The target is a GINS subunit domain-containing protein from a Candidatus Bathyarchaeota archaeon.

Target sequence: MQWKERVQKIGQITKLPENFYPKLRRYLKELKETASKKPEKMREYEKVIQLTRDIVNSRLKKIVSLASAPAQTEQILRNLTEEERFLYDRLYKLISEWRTQIIEYEEEGEE

Starting minibinder sequence: SDKAIEKFMKKVKKRSPKAYEAMEKFAKKHPKLFKIMVKFALFIAGEDNLPAAYRLLMLSMQIRGGLDEDEFEEFEDDFDDDDQ

Computed backbone of the complex, before any changes:
Amino acid sequence: MQWKERVQKIGQITKLPENFYPKLRRYLKELKETASKKPEKMREYEKVIQLTRDIVNSRLKKIVSLASAPAQTEQILRNLTEEERFLYDRLYKLISEWRTQIIEYEEEGEE
Amino acid sequence: SDKAIEKFMKKVKKRSPKAYEAMEKFAKKHPKLFKIMVKFALFIAGEDNLPAAYRLLMLSMQIRGGLDEDEFEEFEDDFDDDDQ
């Protein structure tokens, strides 16, 4: 039981620092400008870009999973950034509407 | 800076010795990447926000296979505000 509870907590999304995505964009811009002047910094820039893609992809997968499940508590949703919460809300609505259309289309026979 | 990285690592070692050991293990295998990951975490979270920088570094390590889920959960508990 302890491990199942801890695994369920790990399956939740971890909180990112405030203003994560704006700060990330600024950091990438600064690294790109530095790499354009110093070729040895290009490898660092490329590694940060790949790290960024990996983080964004990991977060996207979790957001889609959360949006596909029943409505999440505000405690869980508080761990999303503003940009991620906007995406979550739109995905949740879209997926919910699709499910309703599938079920109600067959039940009503209308439209 | 390297001095900011050293200050951060000292705080991690004091708060979670096991997390520090995992970070050293990762750093031995990937010294340049680890330094990049710490600089990334400190820039994004701010050098004065240990919990946020720590969580971002752990996430980066987990994504790159430097932490499994059990280790991540254990180390996150060491920095859990509920216990602190």
């Amino acid at each position: 039981m302890q491990w199942k509870e801890r695994v369920q907590k790990i399956g939740q999304i971890t909180k990112l620092p405030e203003n994560f995505y704006p700060k990330l964009r600024r950091y990438l811009k600064e690294l790109k400008e530095t790499a354009s002047k110093k070729p040895e910094k290009m490898r660092e820039y490329e590694k940060v870009i790949q790290l960024t893609r990996d983080i964004v992809n990991s977060r996207l997968k979790k957001i889609v999973s959360l949006a596909s499940a029943p409505a999440q508590t505000e405690q869980i949703l508080r761990n999303l950034t503003e940009e991620e919460r906007f995406l979550y809300d739109r995905l949740y609505k879209l997926i919910s509407e699709w499910r309703t259309q599938i079920i109600e289309y067959e039940e009503e026979g209308e439209e | 800076s390297d001095k900011a990285i050293e200050k951060f690592m000292k705080k991690v070692k004091k708060r979670s010795p096991k997390a520090y050991e995992a970070m050293e293990k990762f750093a031995k295998k990937h010294p340049k990447l680890f330094k990049i990951m710490v600089k990334f975490a400190l820039f994004i979270a701010g050098e004065d926000n240990l919990p946020a920088a720590y969580r971002l570094l752990m996430l980066s390590m987990q994504i790159r296979g430097g932490l499994d889920e059990d280790e991540f959960e254990e180390f996150e508990d060491d920095f859990d505000d509920d216990d602190q």

All structures and outcomes below are model-based predictions, and none has been tested by experiment.

## Candidate 1: F40W/F43L

The starting binder is the first template, the best design so far against which changes are judged. In its helix 3, F40 lies among the target's F20, L24, Y27, V48, L51 and I55, while F43 rests against target Y27. With F40W/F43L, predicted affinity decreases sharply.

L43 still meets Y27, but W40 loses V48, and the binder's I44 leaves target P17. The larger indole may fit this hydrophobic patch poorly, although the two changes cannot be separated here.

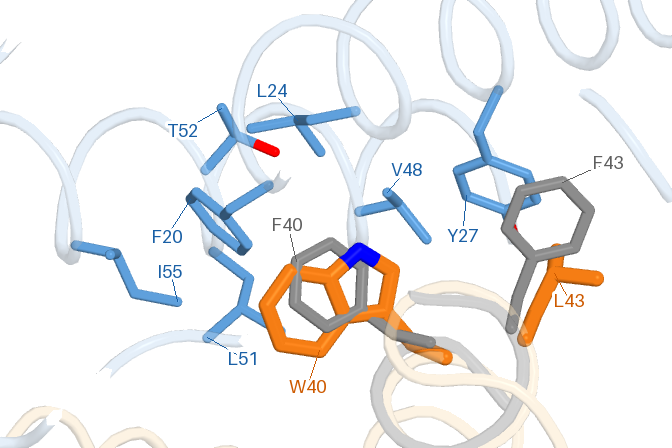
F40W/F43L beside target F20, L24, Y27, V48, L51 and I55, with old side chains gray, new ones orange and target residues blue. In every panel, a dashed line is a polar contact in that particular model; only those that persist from model to model count as bonds in the text.

## Candidate 2: E69V

E69, in binder helix 5, has no steady contact with the target. In the E69V variant, the binder's modelled hold is essentially unchanged.

Valine reaches target I10, but this small hydrophobic contact apparently adds little. The template keeps E69.

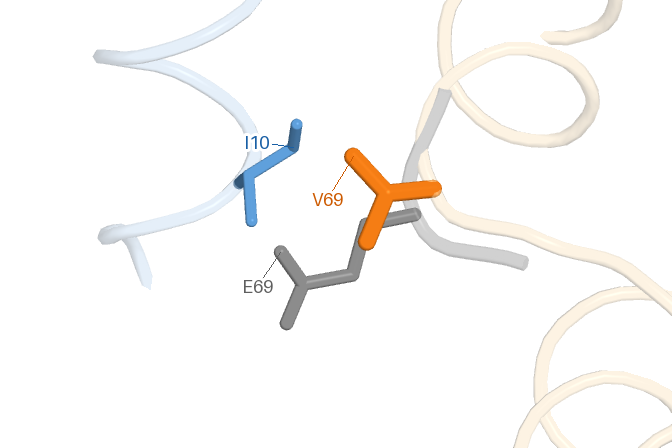
E69V near target I10.

## Candidate 3: A45M

A45, in binder helix 3, sits against P17 in a target loop. A45M is expected to weaken the complex greatly.

Methionine touches both P17 and target F20, but its neighbors suffer. The binder's I44 loses P17 and its backbone hydrogen bond to target K23, and the binder's K39 loses its salt bridge to target E44. The longer side chain probably pushes the helix out of place.

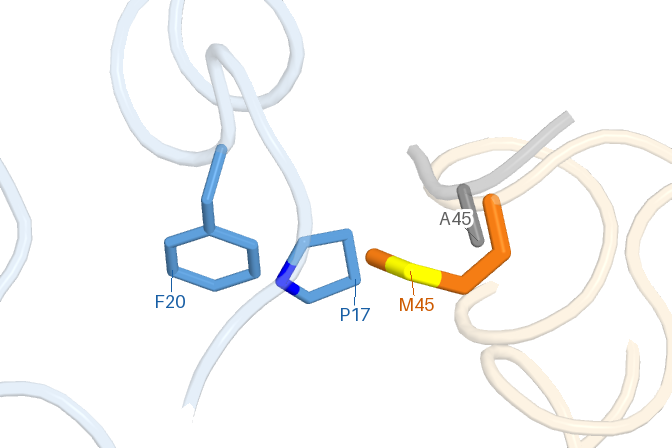
A45M beside target P17 and F20.

## Candidate 4: R64K/E69A

R64, in binder helix 4, forms a salt bridge with target D54, while E69 makes no lasting contact. Computationally, R64K/E69A binds more favorably than the template and replaces it.

K64 keeps the salt bridge and also lies against target L51, whereas A69 remains out of contact. Lysine can offer its charged tip to an acid and its methylene chain to a leucine. That is a plausible source of the gain, but neither change is tried alone.

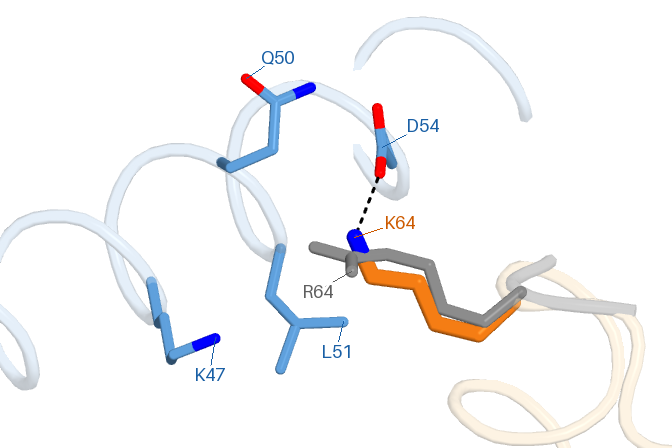
R64K among target K47, Q50, L51 and D54.

## Candidate 5: F43K

In the new template, the binder's F43 touches target Y27 and E30. F43K seems to leave predicted affinity intact.

Lysine retains Y27 and forms a salt bridge with E30. Elsewhere, the binder's I44 gains Y27, while its E73 loses close contact with target K9. The charge pair may simply make up for the missing ring, and F43 stays.

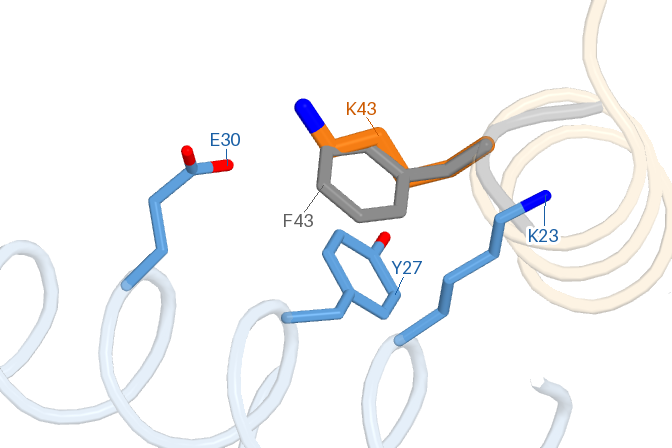
F43K beside target K23, Y27 and E30.

## Candidate 6: K32F

K32, in binder helix 3, places a positive charge close to the target's R43. Predicted binding strength for K32F is higher than for the template, and the change is carried forward.

Phenylalanine lies against target R43, E44 and K47, and a like-charge approach between binder K39 and target K41 also disappears. The gain probably combines relief of repulsion with new packing, since long charged side chains have nonpolar stems on which a ring can rest.

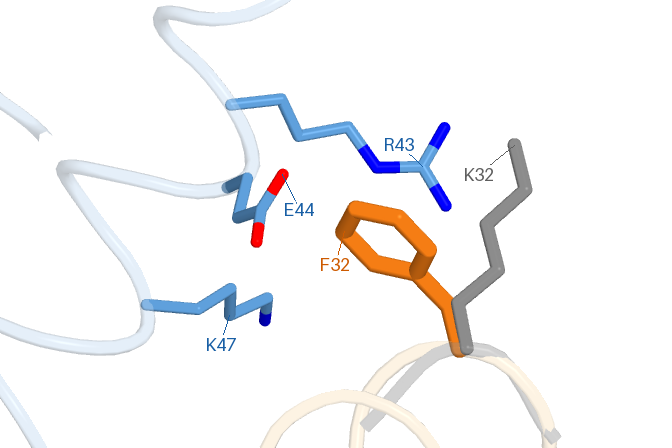
K32F beside target R43, E44 and K47.

## Candidate 7: M37L/A52G

The template now carries K32F/R64K/E69A. Its M37, in helix 3, only grazes target L51, and its A52, in helix 4, rests on target P17. Following M37L/A52G, predicted affinity is maintained.

L37 meets L51 more fully, G52 nearly loses P17, and binder K39 again approaches target K41. Small gains and losses may cancel, and neither change is kept.

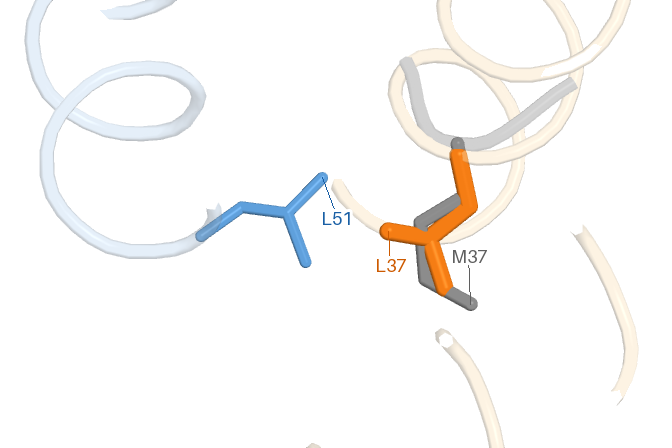
M37L beside target L51.

## Candidate 8: F32H/S60D

The binder's F32 covers target R43, E44 and K47, and S60, in helix 4, brushes target L51 and I55. In the F32H/S60D variant, the modelled hold is much weaker.

H32 makes no steady contact. D60 presses against L51, which the binder's K64 no longer reaches. Both losing the phenyl ring and placing a carboxylate beside a hydrophobic residue could be costly.

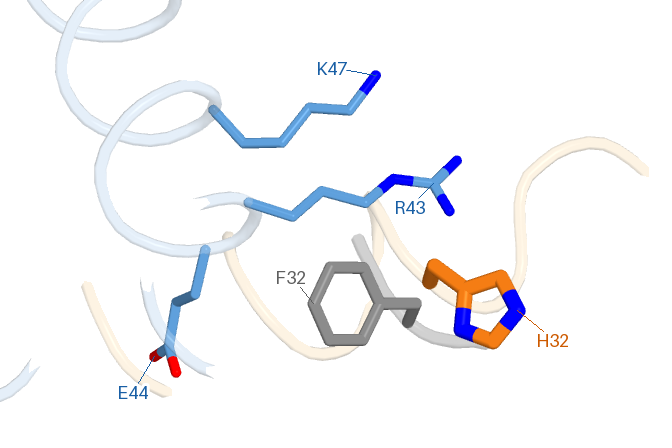
F32H near target R43, E44 and K47.

## Candidate 9: L56F

L56, in binder helix 4, contacts target P17 and F20. L56F is expected to weaken the complex.

The new ring adds target L16 and I55, and binder L59 gains target T14. However, the binder's F40 loses F20, V48 and I55. The two phenylalanines appear to compete for the same surface, so added contacts at one position come at the expense of another.

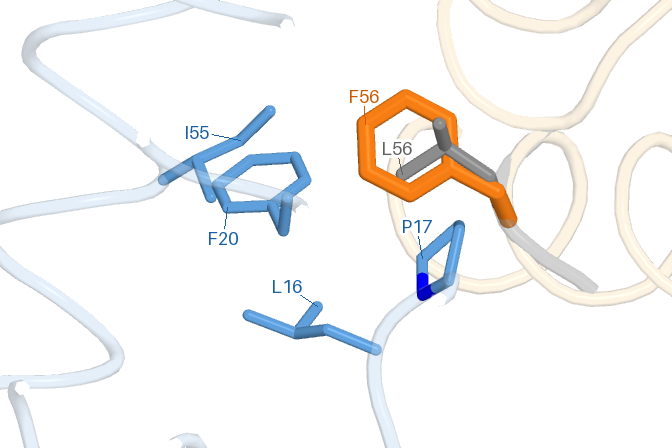
L56F among target L16, P17, F20 and I55.

## Candidate 10: F32L/M37K

In the binder, F32 rests on target R43, E44 and K47, while M37 lies at the fringe of target L51. Computationally, F32L/M37K binds less favorably than the template.

L32 only skims R43, and K37 remains marginal. Binder S60 gains L51, but K64 loses it, and I63 loses target S58. Leucine may lack the broad face needed at position 32, though the added lysine could also contribute.

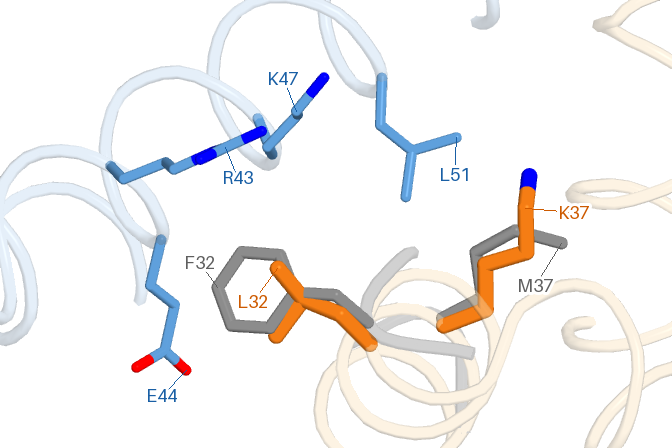
F32L/M37K near target R43, E44, K47 and L51.

## Candidate 11: F40H/I44L

The binder's F40 fills the target's hydrophobic patch. One helical turn along, I44 touches target P17, F20, K23 and L24 and makes a backbone hydrogen bond to K23. F40H/I44L seems to diminish predicted affinity.

H40 retains only Y27 and L51. L44 keeps the hydrogen bond but loses P17, and binder F43 leaves target E30. The smaller, more polar histidine probably covers the patch poorly, although its effect is not isolated.

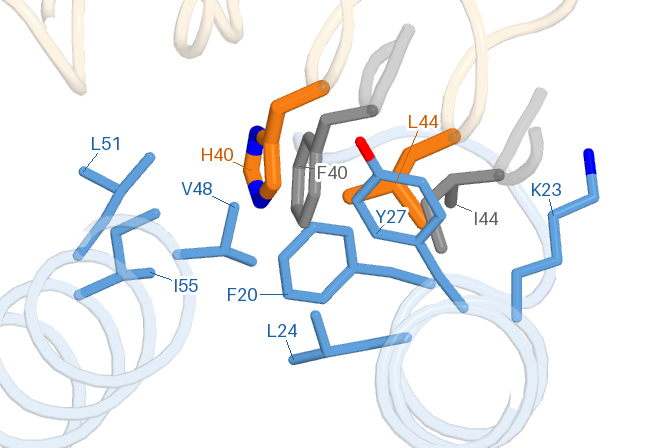
F40H/I44L among target F20, K23, L24, Y27, V48, L51 and I55.

## Candidate 12: F32M/F40A

This candidate replaces two binder rings: F32, against target R43, E44 and K47, and F40, in the hydrophobic patch. Predicted binding strength for F32M/F40A is far lower than for the template.

M32 preserves R43 and K47, but A40 reaches only Y27. Most of the lost contact is at position 40, suggesting that an unfilled space there is a substantial cost.

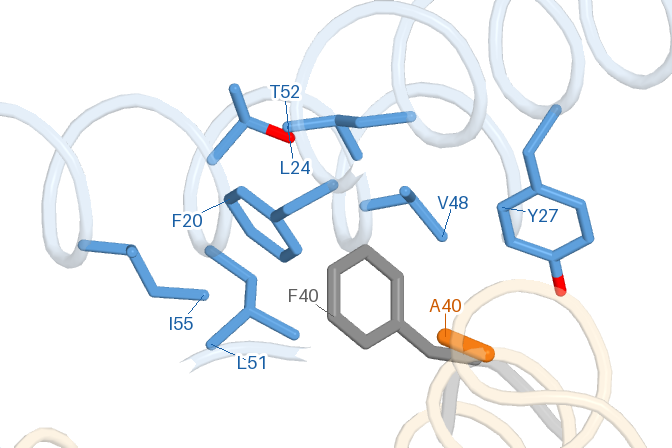
F40A facing target F20, L24, Y27, V48, L51 and I55.

## Candidate 13: I63V/E73D

I63, in binder helix 4, touches target D54, I55 and S58. E73, in helix 5, lies against target K9 and forms a salt bridge with it. Following I63V/E73D, predicted affinity is about the same.

V63 loses S58 and D73 hardly reaches K9, while binder S60 gains target L51. The salt bridge appears dispensable in this setting. The template is retained.

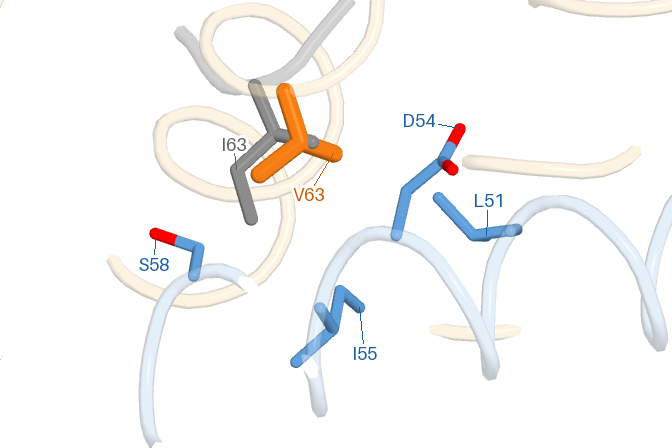
I63V beside target L51, D54, I55 and S58.

## Candidate 14: I63V

Here only I63, the binder's contact with target D54, I55 and S58, is shortened. In the I63V variant, the modelled hold is essentially unchanged.

Again S58 is lost and binder S60 gains L51, while binder F43 leaves target E30. Valine apparently supplies enough hydrophobic surface, which also suggests that E73D has little effect in the preceding pair. I63 stays.

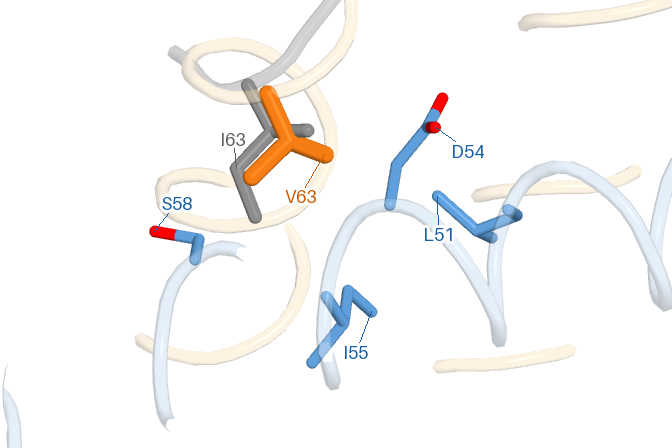
I63V on its own, with target L51, D54, I55 and S58.

## Candidate 15: F32Q/I44D

The binder's F32 lies over target R43, E44 and K47, and its I44 meets P17, F20, K23 and L24. F32Q/I44D is expected to weaken the complex severely.

Q32 has no stable contact. D44 forms a salt bridge with K23 but gives up the hydrophobic partners and the backbone hydrogen bond. Binder F43 shifts toward F20, K23 and L24, while F40 loses F20 and Y27. The charge pair evidently cannot repay the packing lost across both sites.

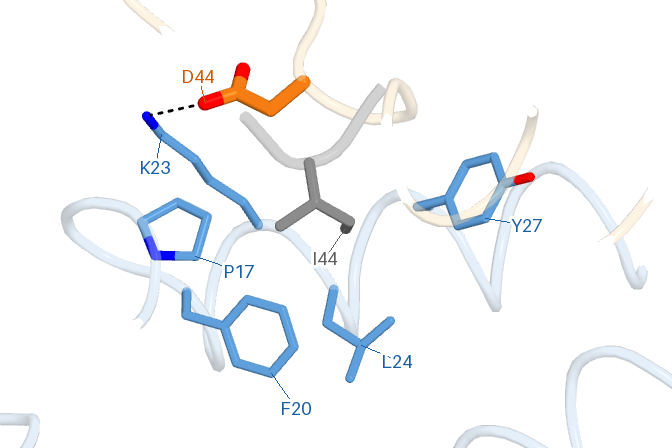
I44D among target P17, F20, K23, L24 and Y27.

## Candidate 16: F43L/R55G

The binder's F43 contacts target Y27 and E30, and R55, in helix 4, just brushes target K15. Computationally, F43L/R55G binds less favorably than the template.

L43 keeps only Y27, G55 faintly contacts target R6, and the binder shifts on the target. Glycine may destabilize helix 4, but the contacts alone do not explain the result.

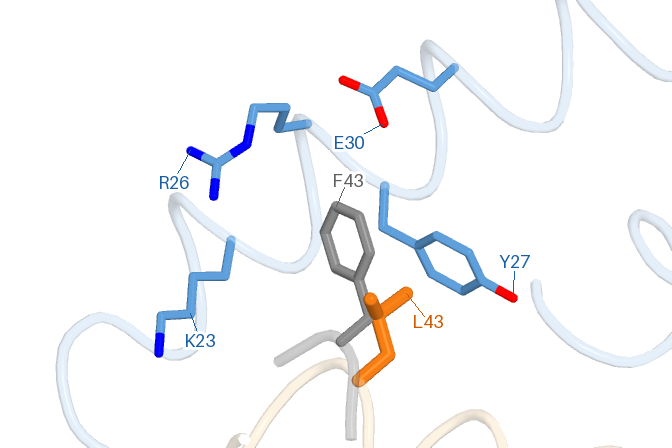
F43L near target K23, R26, Y27 and E30.

## Candidate 17: F40K/F43L

In the template, F40 occupies the target's hydrophobic patch and F43 adjoins target Y27 and E30. F40K/F43L seems to diminish predicted affinity drastically.

The variant cannot be placed reliably on the target, so its contacts are unknown. Burying a lysine charge among nonpolar residues is a likely difficulty, with F43L possibly adding to it.

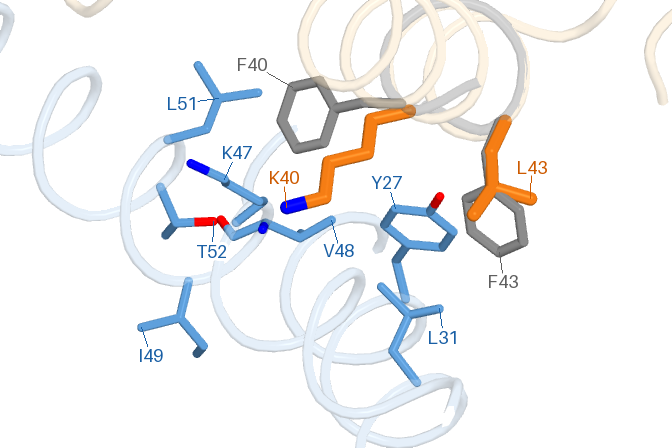
F40K/F43L laid onto the template's pose, near target Y27, L31, K47, V48, L51 and T52.

## Candidate 18: F40W/E73Q

The binder's F40 spans the patch from target F20 to V48 and I55, while E73 pairs with target K9. Predicted binding strength for F40W/E73Q is lower than for the template.

As in candidate 1, W40 loses V48 and binder I44 loses target P17, this time along with A45. Q73 merely grazes target E5. Since losing the K9 salt bridge is tolerated in candidate 13, tryptophan's bulk is the likelier cause.

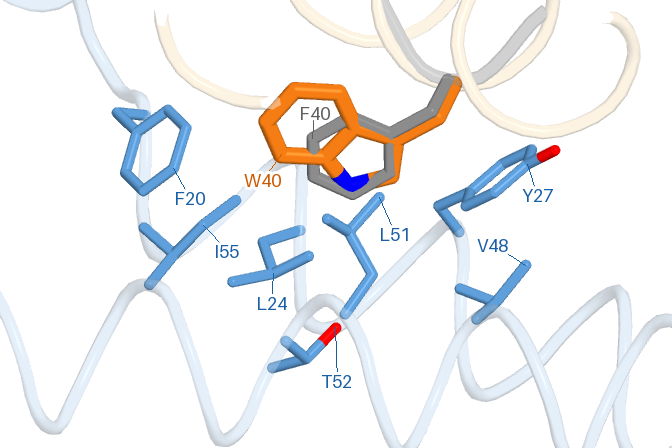
F40W among target F20, L24, Y27, V48, L51 and I55.

## Candidate 19: F40V/A45V

The binder's F40 sits in the hydrophobic patch, and its A45 rests against target P17. Following F40V/A45V, predicted affinity decreases steeply.

V40 reaches only Y27 and V48, while V45 keeps P17. Binder M37 gains target L51 as K64 loses it, and binder K39 nears target K41. Valine is probably too short for the patch, and its branching may also suit the helix poorly at either position.

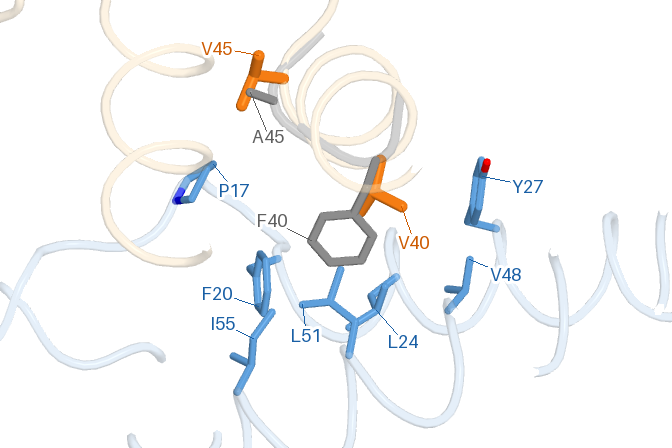
F40V/A45V beside target P17, F20, L24, Y27, V48, L51 and I55.

## The final design and its interface

The best design is candidate 6, carrying K32F/R64K/E69A. It is predicted to bind better than the starting binder, with a confidently modelled interface.

Final sequence: SDKAIEKFMKKVKKRSPKAYEAMEKFAKKHPFLFKIMVKFALFIAGEDNLPAAYRLLMLSMQIKGGLDADEFEEFEDDFDDDDQ

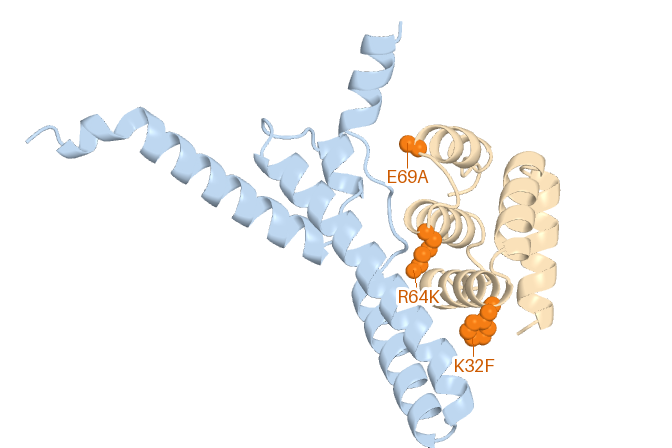
The final complex, with the target pale blue, the binder pale orange and the side chains changed from the start shown as orange spheres.

The predictions favor phenylalanine at binder position 40, against target F20, L24, Y27, V48, L51 and I55. Every candidate with a larger, smaller or more polar residue there fares worse, though each also carries a second change. Around this ring, the favored binder has isoleucine at 44, alanine at 45 and leucine at 56, covering the target's P17 region without crowding one another.

Along the charged rim, the predictions favor phenylalanine at binder position 32, over target R43, E44 and K47, with I36 and the K39 salt bridge to target E44 alongside. Lysine at 64, adopted together with alanine at 69, meets both target D54 and L51. There is more latitude at 43, which accepts phenylalanine or lysine, and at 63, which accepts isoleucine or valine. Helix 5 reaches target K9 and T14 through D70, F72 and E73, but the E73 salt bridge seems optional.

The predictions argue against a positive charge beside target R43, charged residues in the hydrophobic patch, and extra bulk at binder positions 45 or 56, where new contacts displace existing ones.